Designing a minibinder against a DUF7674 protein

A tryptophan, carried on a loop near the end of the target chain, is the landmark of this site. The target is a DUF7674 domain-containing protein from unclassified Elusimicrobiota, and the binder has 68 residues arranged in two helices. All structures and binding outcomes here are computed predictions, not measurements.

Target sequence: MTQKLLEALPELTSYHDRALAASENDGEWSGQHIAYEEVMSKAIKEMLRAEQPDERLLHKIFDFLEMLAKHPEEHVQEVAHNSVCEPICSDELTLQRARKYMGPTTKDFCKAIVTWEPPAGGR

Starting binder: LEAEKFEIWGRVREEYKAQAYREIREIVKAAGEPSREAIQEVDRVFYQARLRAREETYRQIAELVRRH

Each mutant is made from, and compared with, the current lead. At first that is the starting binder, which has no reliable placement on the target.

1. What do A38T and D43E do in the binder's second helix? The mutant ranks about the same and is set aside. With a new hydroxyl and a longer acid, neither position has dependable contacts to interpret.

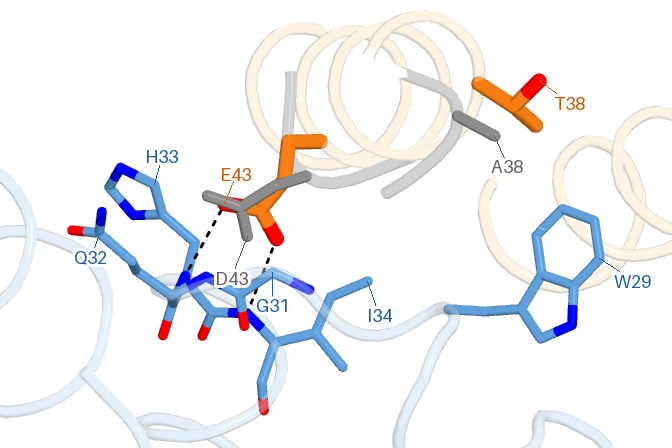
A38T and D43E near target W29 and H33, with old side chains in gray, new ones in orange and target residues in blue. Each close-up shows one of several predicted models, with close polar atoms joined by dashes; some don't hold up in repeat predictions, and the text doesn't count them.

2. How do K5F and A31P in the first helix fare with P34Q in the loop? The ranking hardly moves, so the current lead stays. Binder P31 only grazes target E28, while binder F5 and Q34 find no lasting partner.

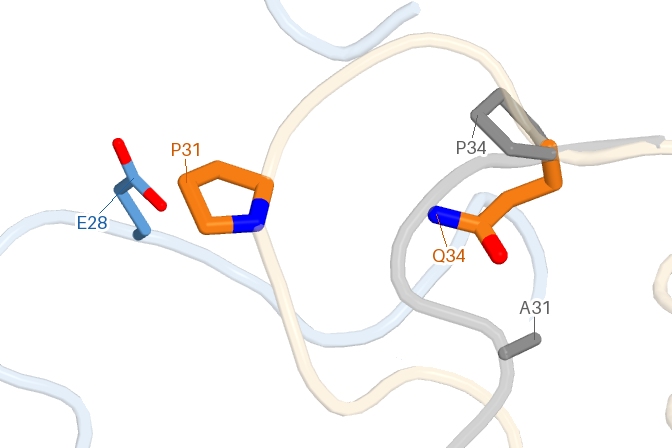
P34Q and A31P with target E28, the old binder laid onto the new pose.

3. What comes of Y58F and I61V in the second helix? They are predicted to be harmless, but bring no gain and are dropped. The F58 ring rests against target W116, and binder V61 makes no consistent contact.

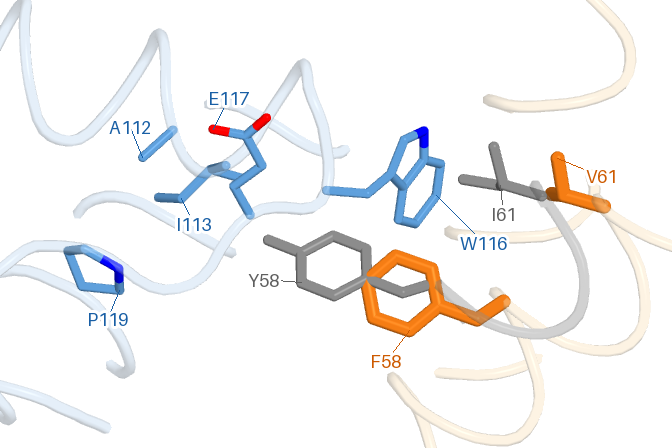
Y58F and I61V near target I113, W116 and E117.

4. What about R44Q with Y58R in the same helix? This mutant ranks better and becomes the current lead. Binder R58 lies against target W116, while Q44 has no regular partner. Arginine suits an aromatic face, which may explain the gain, but neither edit is tested alone.

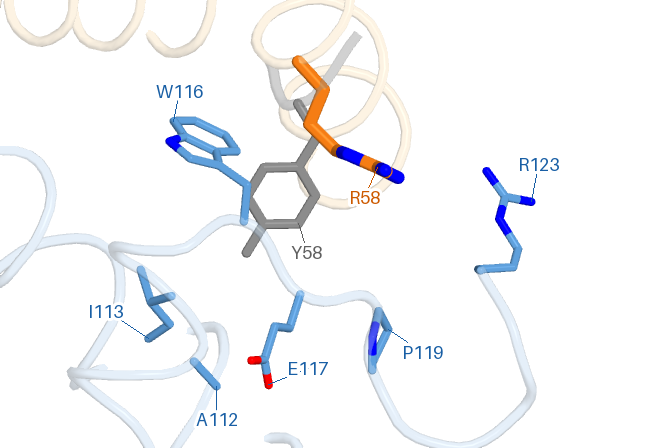
Y58R near target I113, W116 and E117.

5. What follows from R13N, G32M and T57D? The modelled interaction gets far weaker, and the edits are discarded. In the current lead, first-helix R13 forms salt bridges with target E37 and E86, G32 brushes target W29, and T57 touches target W116. The mutant cannot be placed reliably. Losing a positive charge between acids is a plausible cause, though the other edits may contribute.

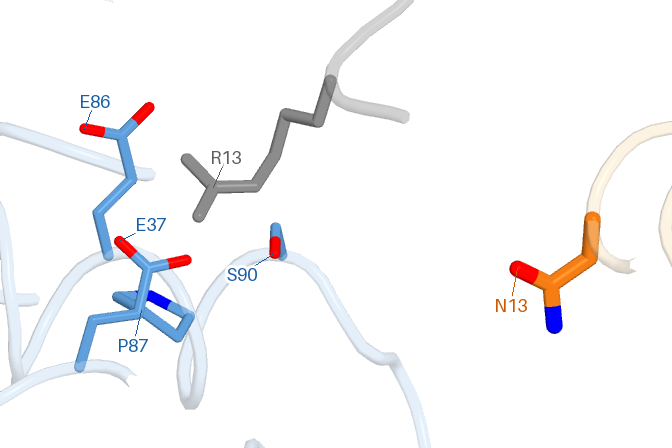
R13N with target E37, E86 and P87, the mutant laid onto the earlier design's pose.

6. Do E33P and I61L change anything? Predicted affinity stays about level, and neither is kept. Binder loop position 33 still skims target W29, and leucine meets target W116 as isoleucine does. Added contacts elsewhere, including binder R50 with target N82 and E86, bring no clear benefit.

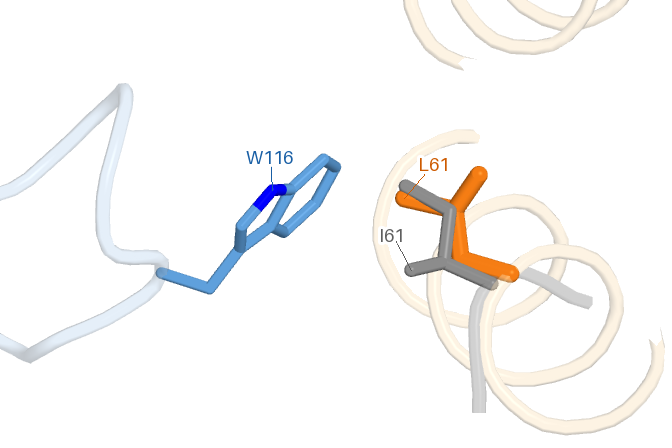
I61L beside target W116.

7. How does the binder take Y21H and V42L? It ranks worse, so the current lead stands. First-helix Y21 lies against target N25 and hydrogen-bonds to target E38, while second-helix V42 lightly touches target W29 and I34. The mutant's placement is uncertain. Histidine may be too short to reach the acid, but the bulkier leucine could also matter.

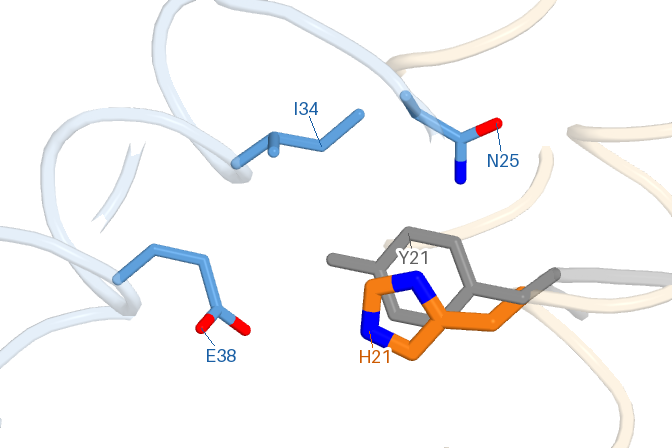
Y21H with target N25, I34 and E38.

8. What happens with W9R, V28K and E33K? The modelled interaction gets stronger, and all three are carried forward. First-helix W9 spreads across target C89, S90, I113, V114 and W116; arginine keeps S90 and V114 and hydrogen-bonds to the C89 backbone. Binder position 28 still rests on target W29, and position 33 still skims it. The new bond may outweigh the lost packing, although the edits share the result.

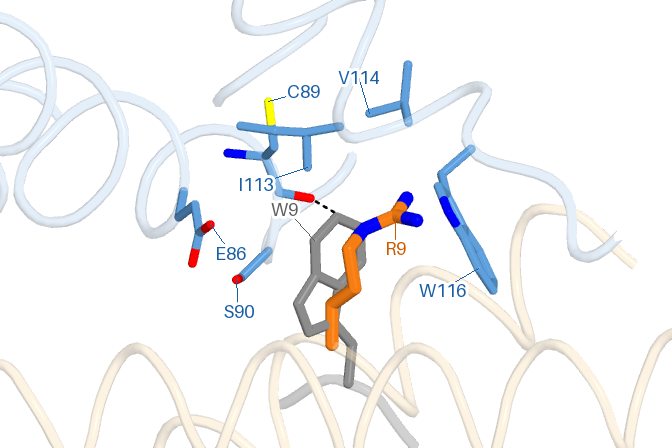
W9R with target C89, S90, V114 and W116.

9. Where do F6Y and L51G leave the design? It ranks much as before, and the edits are not adopted. Either ring at position 6, in the first helix, sits against target C89, D91, E92 and L95, with tyrosine trading S90 for V114. Binder L51 only grazes target N82, so glycine probably has little contact to lose.

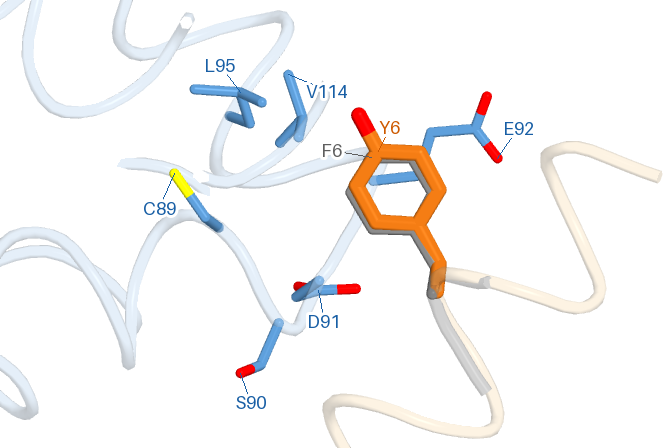
F6Y with target C89, E92, L95 and V114.

10. What is the effect of T57I and Q60E in the second helix? Together they are expected to enhance affinity, and they join the current lead. Neither position keeps contact with the target before or after, so contacts do not explain the gain.

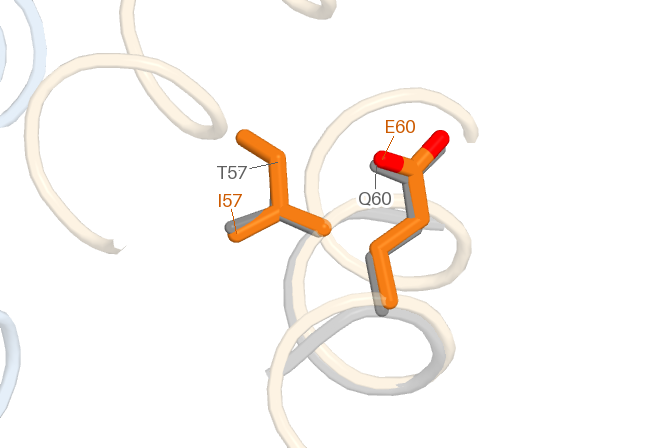
T57I and Q60E, with no target residue near enough to draw.

11. How does D43N fare alone? It is predicted to be harmful and is left out. Binder D43, in the second helix, hydrogen-bonds to the backbone of target Q32, H33 and I34; asparagine bonds to the backbone of target G31 instead. A carboxylate probably suits the backbone NH groups at the start of this target helix better than a neutral amide.

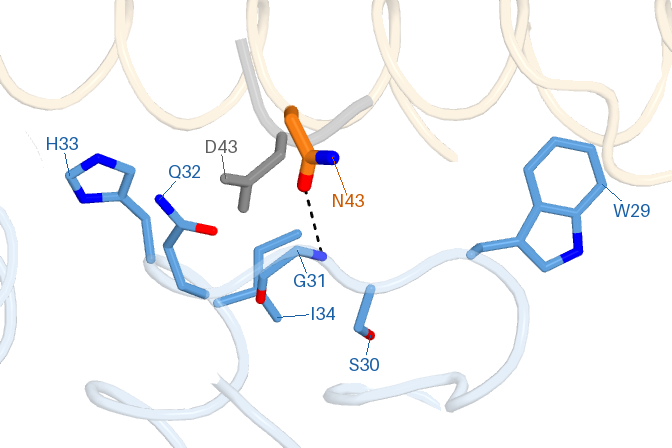
D43N with target G31, Q32, H33 and I34.

12. What do R13H and R58M bring? The modelled interaction gets weaker, so both arginines stay. Binder H13 hydrogen-bonds to target E86 but lacks arginine's salt bridges to E37 and E86 and its bond to the target N82 backbone. Binder M58 still meets target W116. The contacts point toward position 13 without isolating it.

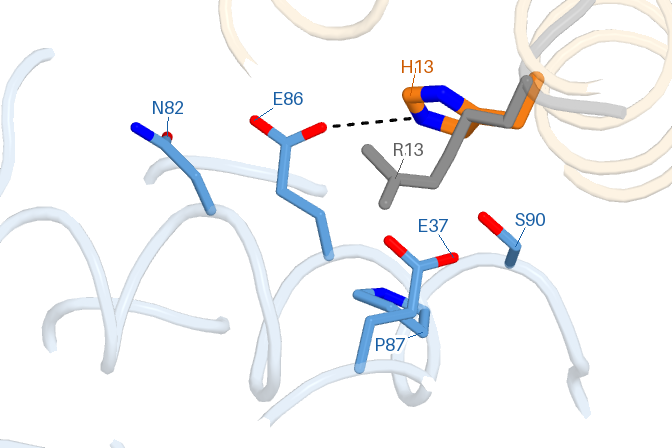
R13H with target E37, N82 and E86.

13. And R54L with R58A, in the second helix? The mutant ranks far worse and is dropped. The salt bridge from binder R54 to target E86 gives way to a faint touch. Binder A58 still reaches target W116, though alanine offers much less surface. Either change could account for the fall.

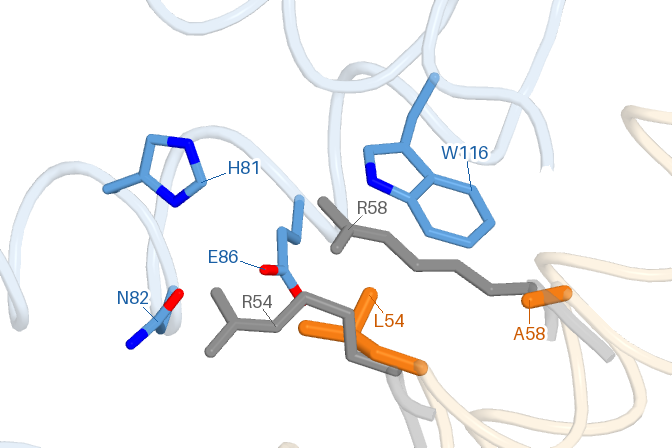
R54L and R58A with target N82, E86 and W116.

14. What does E2R do at the start of the first helix? It is predicted to be helpful and is kept. The glutamate has no stable partner, whereas arginine forms a salt bridge with target E92. As this is the only edit, the charge pairing is the likely reason.

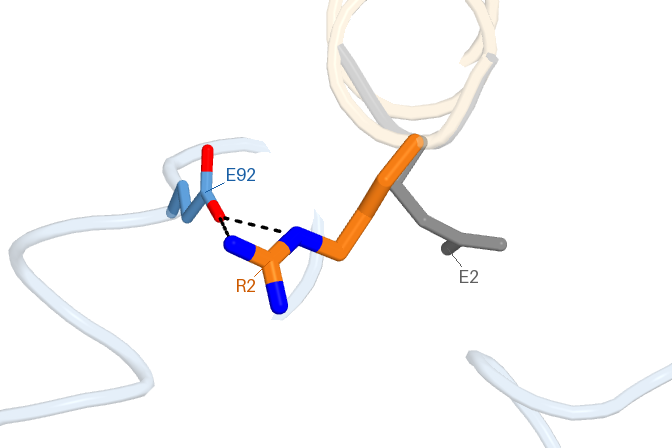
E2R beside target E92.

15. How do G10N, K28M and A62L compare with the current lead? They are expected to reduce affinity sharply and are discarded. Binder M28 stays against target W29 but loses lysine's hydrogen bond to target N25. Binder position 10 still just brushes target S90, and L62 keeps target P118 while adding G122. These modest changes do not readily explain so large a loss.

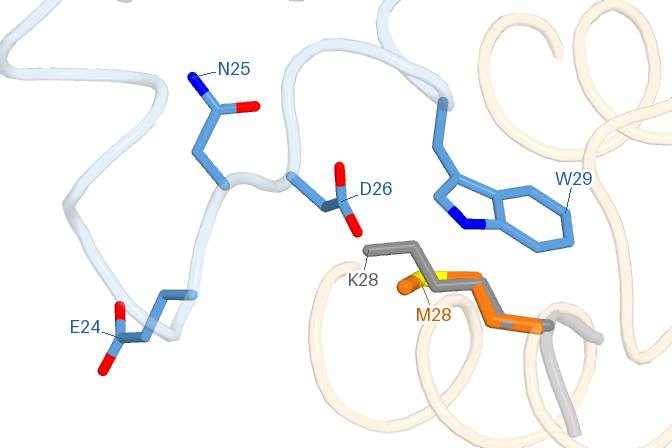
K28M with target E24, N25 and W29.

16. What results from F46M in the second helix? The mutant ranks worse, and phenylalanine stays. Its ring covers target H33, I34 and E37, whereas methionine retains only I34. A broad, rigid side chain seems to fill this surface better than a slim, flexible one.

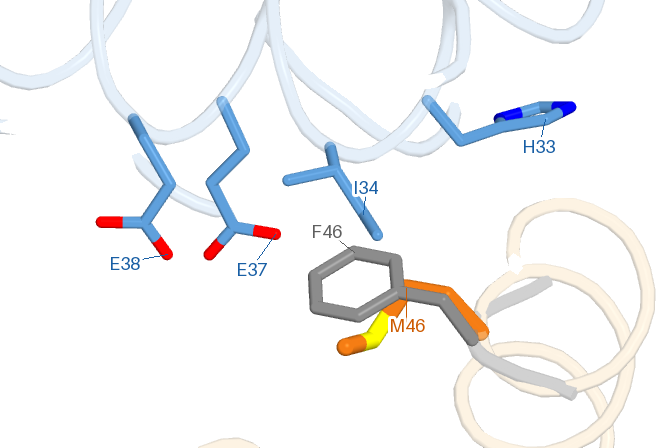
F46M with target H33, I34 and E37.

17. What if F6L is paired with K28L? The modelled interaction gets much weaker, and neither is retained. Binder L6 keeps target S90 and E92 but loses C89, D91 and L95. Binder L28 lets go of target N25 and W29. Both ends of the first helix lose contacts, so the cost may be shared.

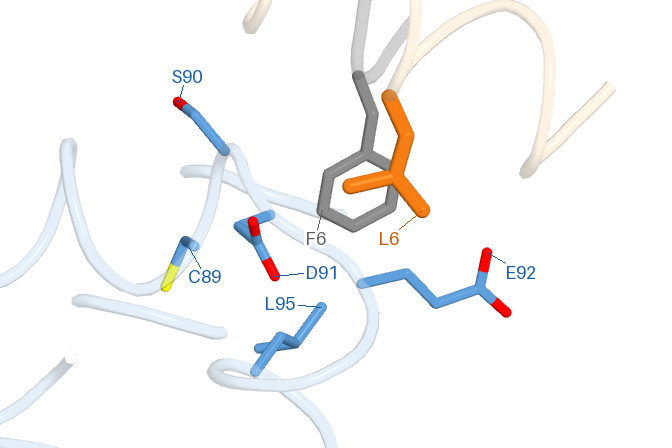
F6L with target C89, S90, E92 and L95.

18. How do R36P, V65L and H68N turn out? The mutant ranks better and takes over as the current lead. Late in the second helix, binder L65 keeps valine's contact with target P118 and also reaches E117. Binder positions 36 and 68 have no persistent partner either way. The added reach may help, as might proline near the start of a helix.

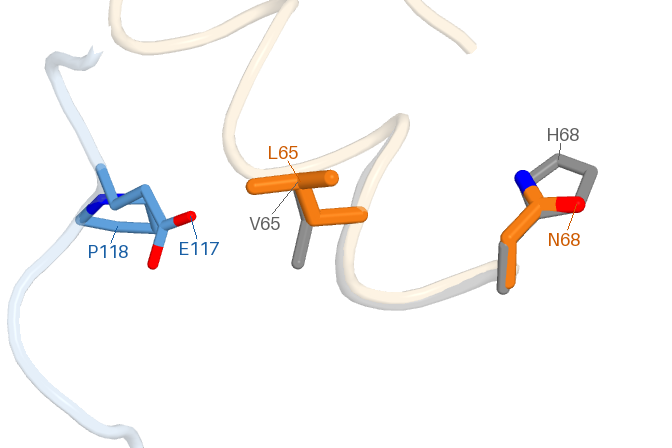
V65L and H68N with target E117 and P118.

19. What do I39Q and D43Y do in the second helix? They are predicted to be very harmful and are not kept. Binder position 39 exchanges packing against target W29 for a hydrogen bond to the target E28 backbone. Binder Y43 merely grazes target H33, losing aspartate's backbone bonds. This agrees with D43N, though the lost isoleucine may add to the cost.

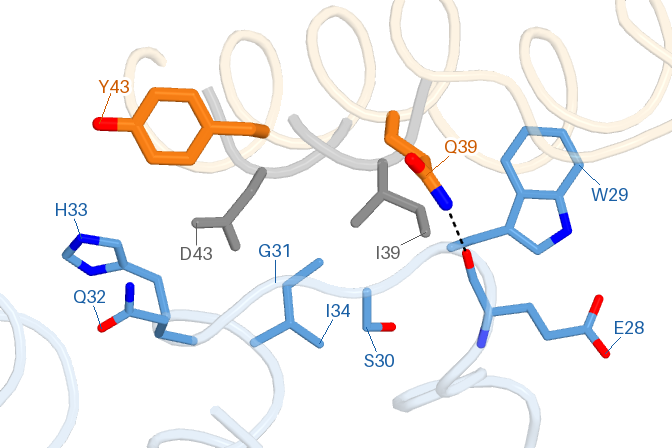
D43Y and I39Q with target E28, W29, Q32, H33 and I34.

The best design overall is mutant 18, which ranks far better than the start and has a confidently predicted interface. It carries E2R, W9R, V28K, E33K, R36P, R44Q, T57I, Y58R, Q60E, V65L and H68N.

Final binder: LRAEKFEIRGRVREEYKAQAYREIREIKKAAGKPSPEAIQEVDQVFYQARLRAREEIRREIAELLRRN

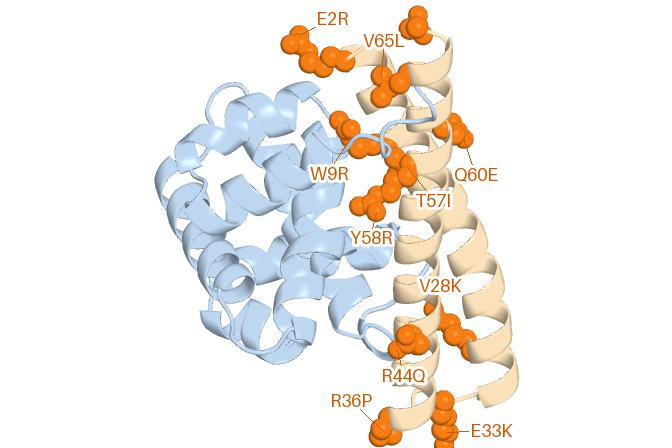
The whole final complex, with the target in pale blue, the binder in pale orange and side chains that differ from the start as orange spheres.

So what does this target want from a binder? The predictions favor positive side chains facing its acids: binder R2 at target E92, R13 between target E37 and E86, and R54 at target E86. They also favor hydrogen bonds to its backbone, from binder D43 to target Q32 through I34, and possibly from binder R9 to target C89.

Aromatic rings appear to suit the broader patches: binder F46 over target H33, I34 and E37, phenylalanine or tyrosine at binder position 6 beside target C89 and L95, and binder Y21 bonding to target E38. At one end of the site, binder K28, I39 and V42 gather around target W29. At the other, binder R58 and I61 meet target W116, while binder L65 reaches target E117 and P118.

Single edits argue most directly against neutralizing binder D43 or replacing the F46 ring with methionine. Combined edits suggest, less certainly, avoiding shorter uncharged residues in place of binder R13, K28, R54 or R58, as well as leucine at position 6, histidine at 21 and glutamine at 39.